The surface this binder covers is a stretch of helices on a PIR superfamily protein from Polaribacter. Acidic side chains run along it, interspersed with leucines, phenylalanines and serines, while lysines and asparagines gather toward one end.

The target sequence, which may be a single domain of the protein, is: MNNSNNINKSASDTQITEKINLEELDLWISFLNSFSDEYTNLVTKASNSANKEELKNQLLNTFKNNETILNDIVNYKRATHNFIECIDLECDSFYRDTYTKIKKAYRLHFQECNLLNKKVFFRVS

The starting design is a helical minibinder of 91 residues: MSEKEIREEDLEKGREFKKSPELKRLARLLLITPMDEEQKEKIIKSIAEENGIELSDEDLRFLVKLFRLAFQGDEEVSEQARKVIASILRD

Predicted complex (target, then binder):
């Protein structure tokens, strides 16, 4: 049992198989900036809806979350620029785990934005 | 003229979009707008009209193609299309 376990531990190192996709982060930033830039127009559009108070409140809460996630992603990108000096599994696992948490938060937020924007655009139904 | 892949002429059109503040803003608005596959053309036209953005037939076909490909299930073509969107919107 002595030699193959060491090889398997090295082969199971997710640093090699998990790639932080910087271009996908740029698309996430583009989405978050786009929502931020159009927030006021979305609120104005929601004011023409029968459910205007509920939609405005949802837009405000979603906007606050948008700004938090945007800040988290920008900070993560800056930190990964320094990631080159990570030389052990604990450092690599920290950045991979942080990426996973940010990705989960972004995906939930993206889903919420889609649902909310459908309500704002579908005034008839 | 393939509607199923990103071609060099699509990359050129993306560079043209990046240079136009109005077309760049339209792409931004489309990114945040949920669009069913069957309604993409109508929604893109409607958003452009609501925002006073003049949209040629060629630009409309480009946007329909780009956003259809970006969010379909084929990851290779979808990744290429998403890269074009990000390139247009990147400062």
């Amino acid at each position: 049992m002595n030699n193959s376990n060491n090889i398997n531990k090295s082969a199971s190192d997710t640093q090699i198989t998990e790639k932080i996709n910087l271009e996908e982060l740029d698309l996430w930033i583009s989405f978050l900036n786009s929502f931020s830039d159009e927030y006021t127009n979305l609120v104005t559009k929601a004011s023409n809806s029968a459910n205007k108070e509920e939609l405005k409140n949802q837009l405000l809460n979603t906007f606050k979350n948008n700004e938090t996630i945007l800040n988290d992603i920008v900070n993560y990108k800056r930190a990964t620029h320094n990631f080159i000096e990570c030389i052990d599994l604990e450092c690599d696992s920290f950045y991979r785990d942080t990426y996973t948490k940010i990705k989960k938060a972004y995906r939930l937020h993206f889903q919420e934005c889609n649902l909310l924007n459908k309500k704002v655009f579908f005034r008839v139904s | 003229m393939s509607e199923k892949e990103i071609r060099e002429e699509d990359l050129e059109k993306g560079r043209e979009f990046k240079k136009s503040p109005e077309l760049k803003r339209l792409a931004r608005l489309l990114l945040i707008t949920p669009m069913d596959e069957e309604q993409k053309e109508k929604i893109i036209k409607s958003i452009a009209e609501e925002n006073g953005i003049e949209l040629s037939d060629e630009d409309l076909r480009f946007l329909v193609k780009l956003f259809r490909l970006a969010f379909q299930g084929d990851e290779e073509v979808s990744e290429q299309a998403r890269k074009v969107i990000a390139s247009i919107l990147r400062d």

The binder's second helix lies across the target from Leu27 to Glu38, and the following loop reaches target Asn114 and Lys118. Its third helix meets target Lys45, and its fifth runs past target Glu23 to Ser30. Each round adds mutations to the incumbent, the best design so far. However believable they seem, all structures and binding effects here are predictions, not measurements.

Round 1 tries Arg25Asp + Ala86Lys. The binder's Arg25, in the second helix, forms a salt bridge with target Glu38, and its Ala86, in the fifth, rests on target Leu27. The variant underperforms badly in silico, with no reliable binding pose. Aspartate probably repels the glutamate that arginine attracted, and lysine may sit poorly against a leucine.

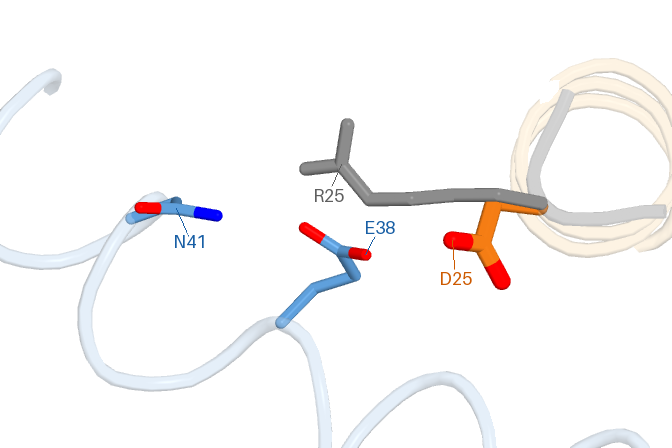
Arg25Asp laid onto the incumbent's pose, with the old side chain in gray, the new in orange, and target Glu38 and Asn41 in blue. Only one of the repeated predictions is pictured each time, with dashes for its possible hydrogen bonds; the discussion ignores those that don't recur across predictions.

Round 2 brings Arg28Phe + Glu79Ile. In the second helix, binder Arg28 lies against target Ser34 and also pairs with Glu38; in the fifth, binder Glu79 just grazes target Asn21. In silico, the pair underperforms by a wide margin, and the binder's placement becomes uncertain. Losing the salt bridge is a likely cause.

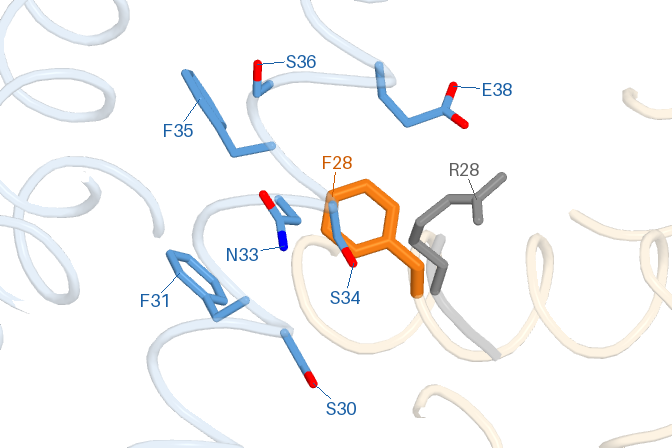
Arg28Phe overlaid on the incumbent's pose, near target Phe31, Ser34 and Glu38.

Round 3 combines Thr33Trp + Pro34Thr + Glu79Gln. In the binder's loop, Thr33 brushes target Phe121 and Pro34 sits against target Asn114 and Lys118, while binder Glu79 skims target Asn21. The trio heavily underperforms in silico and yields no convincing complex. Adding a bulky ring while removing a rigid proline may distort the loop.

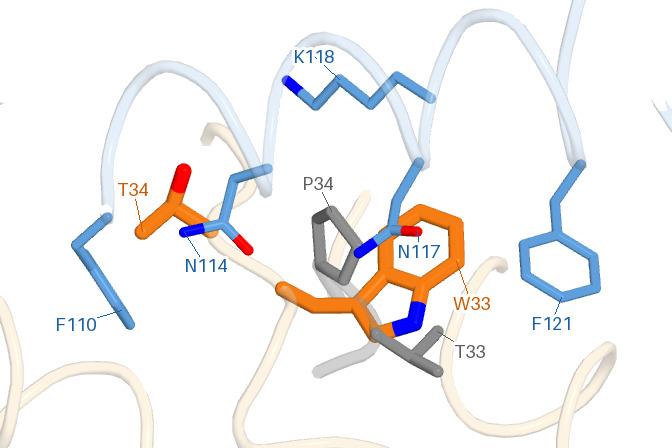
Thr33Trp + Pro34Thr beside target Asn114, Asn117, Lys118 and Phe121.

Round 4 tests Glu50Asp + Leu89Glu. The binder's Glu50, on the third helix, makes a salt bridge to target Lys45, and its Leu89, on the fifth, leans on target Ser30. This design underperforms sharply in silico, without a trustworthy pose. Aspartate keeps the charge but may lack the reach, and glutamate brings negative charge toward an already acidic surface.

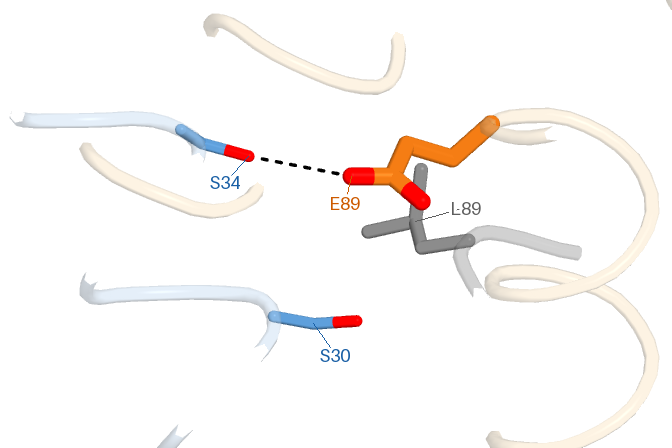
Leu89Glu with target Ser30 and Ser34.

In round 5, Pro34Gly + Lys42Glu replaces the loop proline that meets target Asn114 and Lys118, along with a third-helix lysine that has no lasting target contact. The result greatly underperforms in silico, and no binding arrangement is well supported. Glycine may loosen a loop that proline holds in shape, though the charge reversal could also matter.

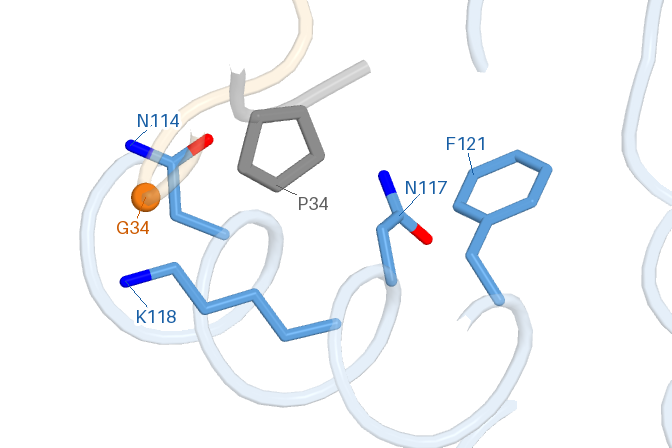
Pro34Gly placed on the incumbent's pose, near target Asn114, Asn117 and Lys118.

Round 6 makes Ile43Asp + Ser46Glu, at third-helix positions that do not consistently touch the target. The variant outperforms the starting design in silico and becomes the incumbent, so both mutations carry forward. Neither new residue makes a steady contact, but binder Arg28 now also lies against target Asp37. The contacts do not really explain the gain; longer-range attraction to the target's lysines is one possibility.

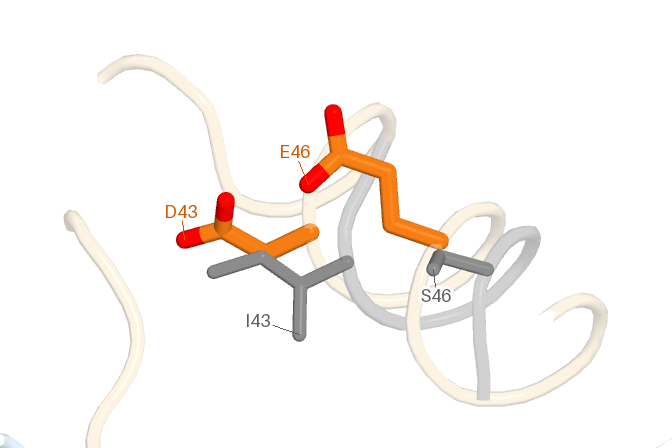
Ile43Asp + Ser46Glu, with no target residue near enough to draw.

Round 7 tries Leu31Phe + Arg82Met + Lys83Met. Binder Leu31, in the second helix, nestles against target Ser30 and Phe31. On the binder's fifth helix, Arg82 lies along target Leu27 and Lys83 forms a salt bridge with target Glu23. These mutations underperform severely in silico, leaving the pose in doubt. Methionine cannot keep that charge pair, and the larger ring may crowd the interface.

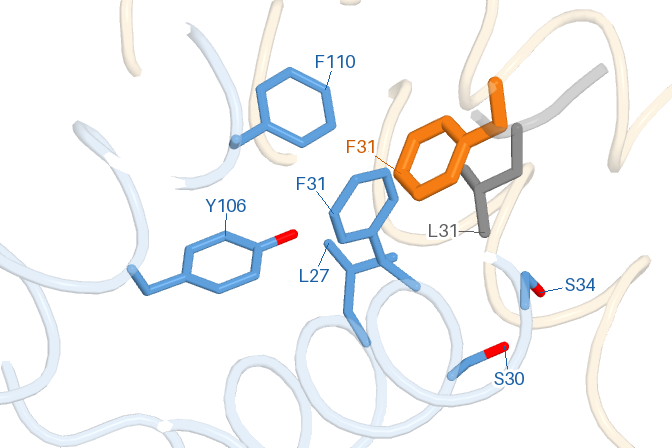
Leu31Phe among target Leu27, Ser30, Phe31 and Ser34.

Round 8, Arg25Tyr + Arg82Tyr, replaces the arginine paired with target Glu38 and the one lying on target Leu27. In silico the design underperforms by a long way, and it cannot be placed with confidence. Tyrosine offers packing surface but no positive charge, so, as in round 1, the lost bridge to Glu38 is a suspect.

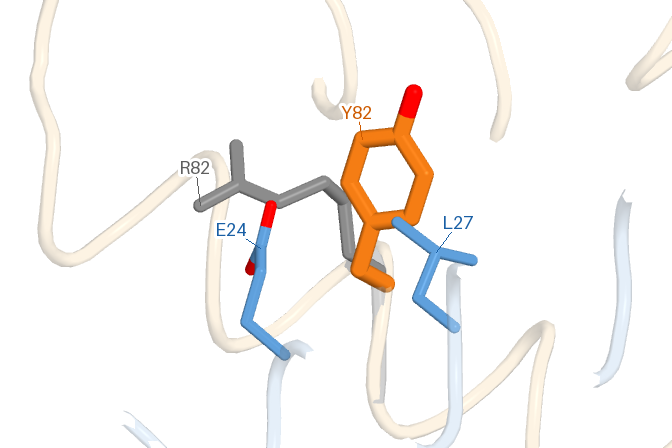
Arg82Tyr superimposed on the incumbent's pose, next to target Glu24 and Leu27.

Round 9 introduces Glu50Arg + Lys83Arg + Leu89Asn. The outgoing glutamate pairs with target Lys45, the lysine pairs with target Glu23, and the leucine touches target Ser30. The combination strongly underperforms in silico, with no dependable pose. Glu50Arg would set like charges face to face, making it a likelier culprit than the charge-preserving Lys83Arg, although losing the leucine may also hurt.

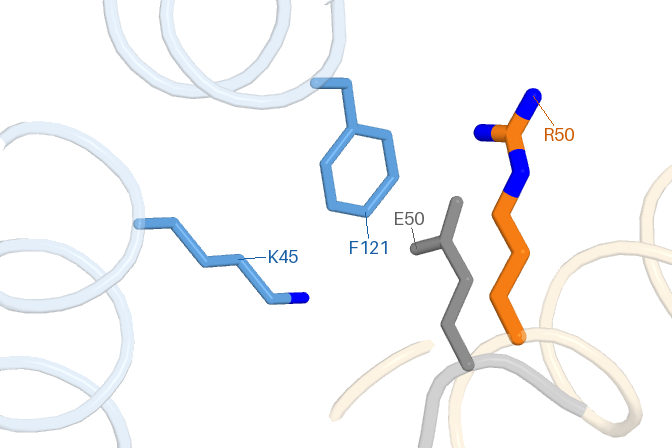
Glu50Arg alongside target Lys45 and Phe121.

Round 10 pairs Pro34Arg + Leu89Ser. In the incumbent, the proline fits against target Asn114, Asn117 and Lys118, and the leucine against target Ser30. The variant underperforms drastically in silico, and no clear complex emerges. Arginine may be repelled by target Lys118, while serine gives up most of leucine's nonpolar surface.

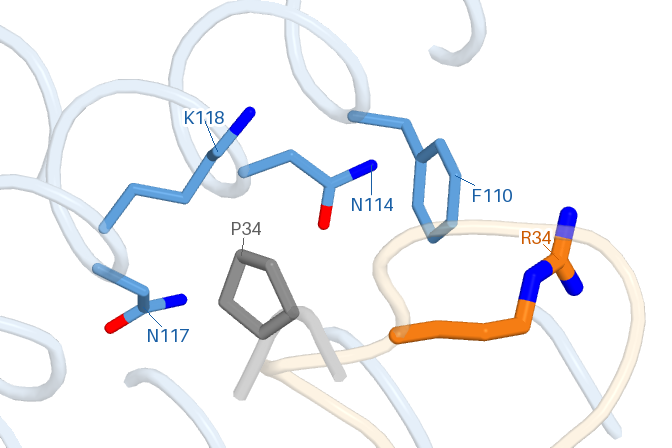
Pro34Arg near target Phe110, Asn114, Asn117 and Lys118.

Round 11 applies Arg28Ile + Pro34Ala. The binder's Arg28 spans target Ser34 and Asp37 and bridges to Glu38, while its Pro34 meets target Asn114, Asn117 and Lys118. By a large margin, this pair underperforms in silico, and its pose is unresolved. Both positions have featured in earlier setbacks, which suggests their original side chains matter, though neither has been changed alone.

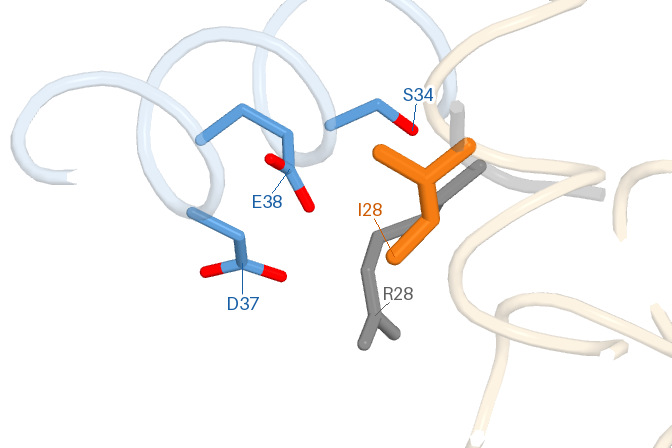
Arg28Ile facing target Ser34, Asp37 and Glu38.

Round 12 tests Leu31Phe + Ile32Leu + Glu79His. Binder Leu31 touches target Ser30 and Phe31. Its neighbor Ile32 sits among target Phe31, Ser34, Phe35 and Glu38, with a backbone hydrogen bond to target Asn117. Binder Glu79 lies near the similarly charged target Glu23. The design underperforms considerably in silico.

The phenylalanine and leucine keep the same packing partners, and the histidine hydrogen-bonds to target Glu23 and Glu24. But the bond to Asn117 disappears, binder Pro34 leaves target Lys118, and binder Lys83 loses target Glu23. Reshaping the central side chains may shift the binder enough to break contacts on both sides.

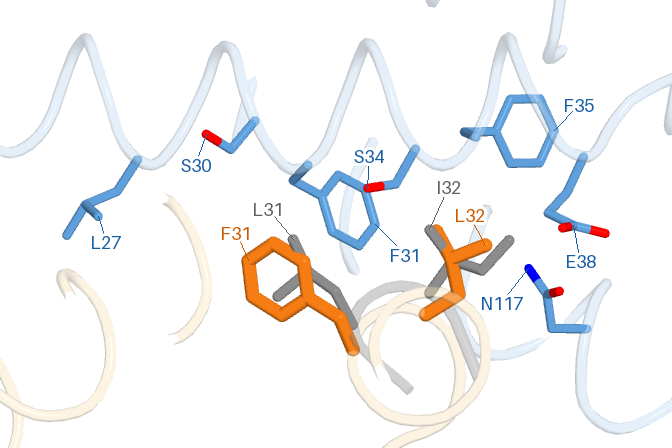
Leu31Phe + Ile32Leu against target Ser30, Phe31, Ser34, Phe35, Glu38 and Asn117.

Round 13 is Arg28Gln + Leu89Tyr, changing the arginine that engages target Ser34, Asp37 and Glu38 and the leucine beside target Ser30. In silico it underperforms heavily, with no credible pose. Glutamine can hydrogen-bond but cannot form a salt bridge, so charge may be what position 28 needs; tyrosine's bulk is another candidate.

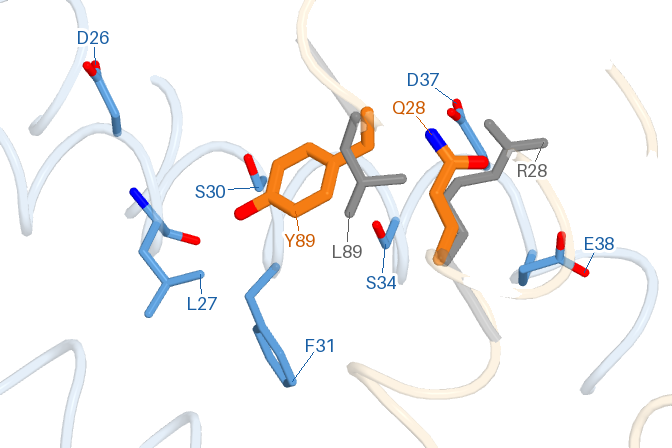
Arg28Gln + Leu89Tyr laid over the incumbent's pose, with target Ser30, Ser34, Asp37 and Glu38.

Round 14 makes Glu79Ile + Arg82Gln, replacing the glutamate near target Glu23 and the arginine on target Leu27. The variant underperforms in silico, though less steeply than the earlier losers. Glutamine still touches Leu27, while isoleucine finds no steady partner. Any relief from removing a negative charge is perhaps outweighed by removing a positive one near this acidic patch.

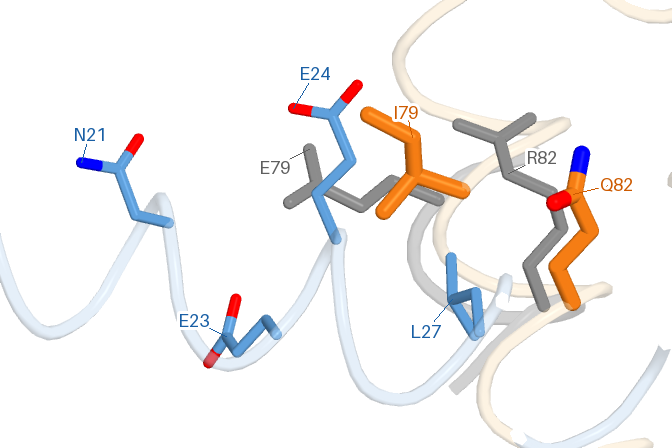
Glu79Ile + Arg82Gln by target Asn21, Glu23, Glu24 and Leu27.

Round 15 tries Thr33Leu + Glu79Arg. The loop threonine rests on target Phe121, and the glutamate still sits close to target Glu23. This design outperforms the incumbent in silico, and both mutations are kept. The leucine contacts target Asn117 as well as Phe121, and the arginine forms a salt bridge with Glu23. Elsewhere, binder Arg28 gains a bridge to target Asp37, and binder Ile47 reaches Phe121. Fuller cover of the aromatic ring and a repulsion turned into attraction could both contribute.

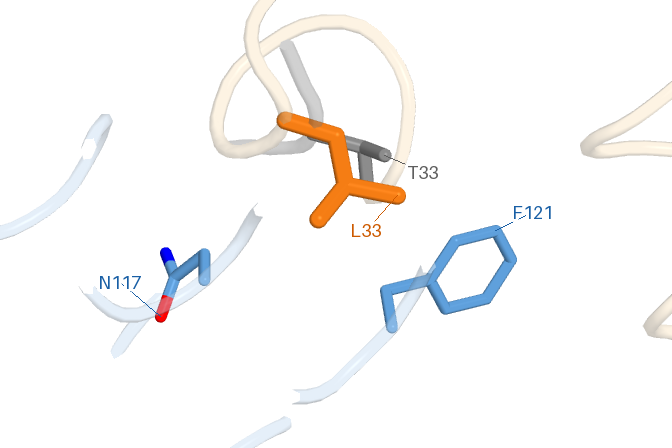
Thr33Leu next to target Asn117 and Phe121.

Round 16 brings Phe71Leu + Leu89Ile. Binder Phe71, in the fourth helix, only brushes target Leu27, and binder Leu89 now just skims target Ser30 and Ser34. The pair underperforms substantially in silico. The new leucine has no stable target contact, the isoleucine stays marginal, and binder Arg28 loses its packing against target Asp37 and its bridge to Glu38. The original residues may help position the binder's own helices.

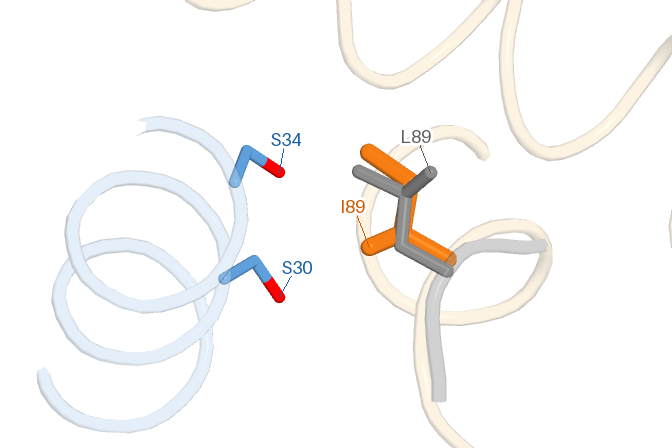
Leu89Ile beside target Ser30 and Ser34.

Round 17 combines Asn51Tyr + Lys83Arg + Ala86Val. Binder Asn51, on the third helix, touches target Phe121; binder Lys83 pairs with target Glu23; and binder Ala86 hardly reaches target Asp26 and Ser30. In silico the trio outperforms the incumbent and replaces it. Tyrosine hydrogen-bonds to target Asn41 and lies against Asn41, Lys45 and Phe121. Arginine preserves the bridge to Glu23, and valine settles against target Asp26 and Leu27. The larger side chains probably fill space at both ends of the interface, though their contributions cannot be separated.

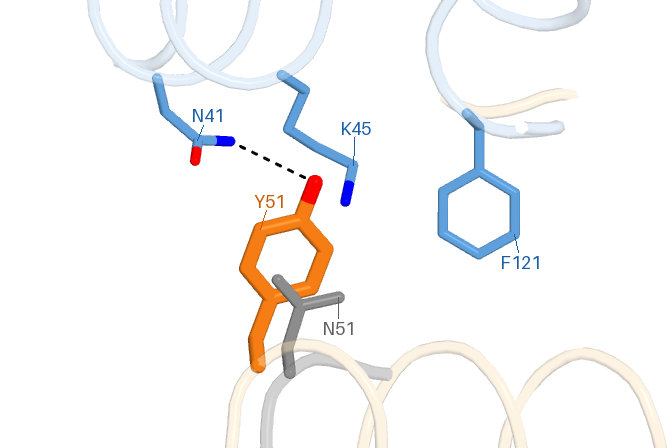
Asn51Tyr with target Asn41, Lys45 and Phe121.

That design is the best overall, and it far outperforms the start in silico. It carries Thr33Leu + Ile43Asp + Ser46Glu + Asn51Tyr + Glu79Arg + Lys83Arg + Ala86Val, and its interface is predicted with confidence.

Its sequence is: MSEKEIREEDLEKGREFKKSPELKRLARLLLILPMDEEQKEKDIKEIAEEYGIELSDEDLRFLVKLFRLAFQGDEEVSRQARRVIVSILRD

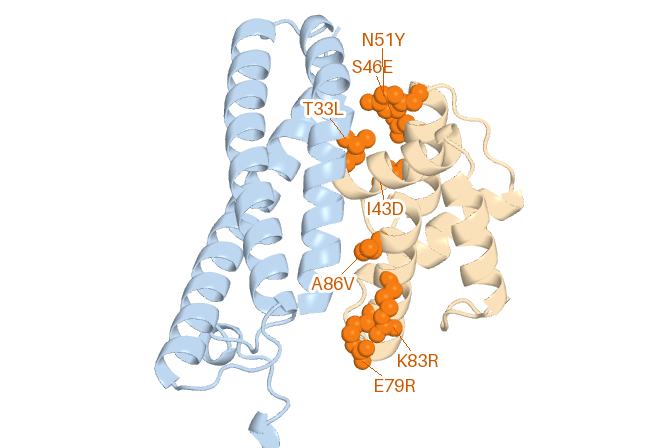
The whole final complex, with the target in pale blue, the binder in pale orange, and side chains that differ from the start as orange spheres.

Because mutations always arrive in groups, what this target wants at any one position is an inference. The predictions favor a closely fitted nonpolar center: binder Leu31 and Ile32 over the patch around target Phe31 and Phe35, with the backbone hydrogen bond to target Asn117 intact and binder Pro34 against target Asn114 and Lys118. They also favor surrounding target Phe121 with binder Leu33, Ile47 and Tyr51, and placing a small nonpolar residue such as binder Val86 on target Leu27.

Around that center, the predictions favor complementary charges. Binder Arg25 and Arg28 pair with target Glu38, and binder Glu50 with target Lys45. The fifth-helix end of the binder does best when positive, with Arg83 on target Glu23, Arg90 on target Asp26 and Arg82 along target Leu27. Binder Arg79 fits that pattern, although its salt bridge is not among the final design's main contacts. Acids at binder positions 43 and 46 are favored as a pair without steadily touching the target.

The predictions argue against removing those charge pairs, replacing the loop proline or reshaping the central side chains. Lightly engaged positions deserve care too: every variant that replaces binder Leu89 greatly underperforms in silico, even the conservative-looking Phe71Leu + Leu89Ile.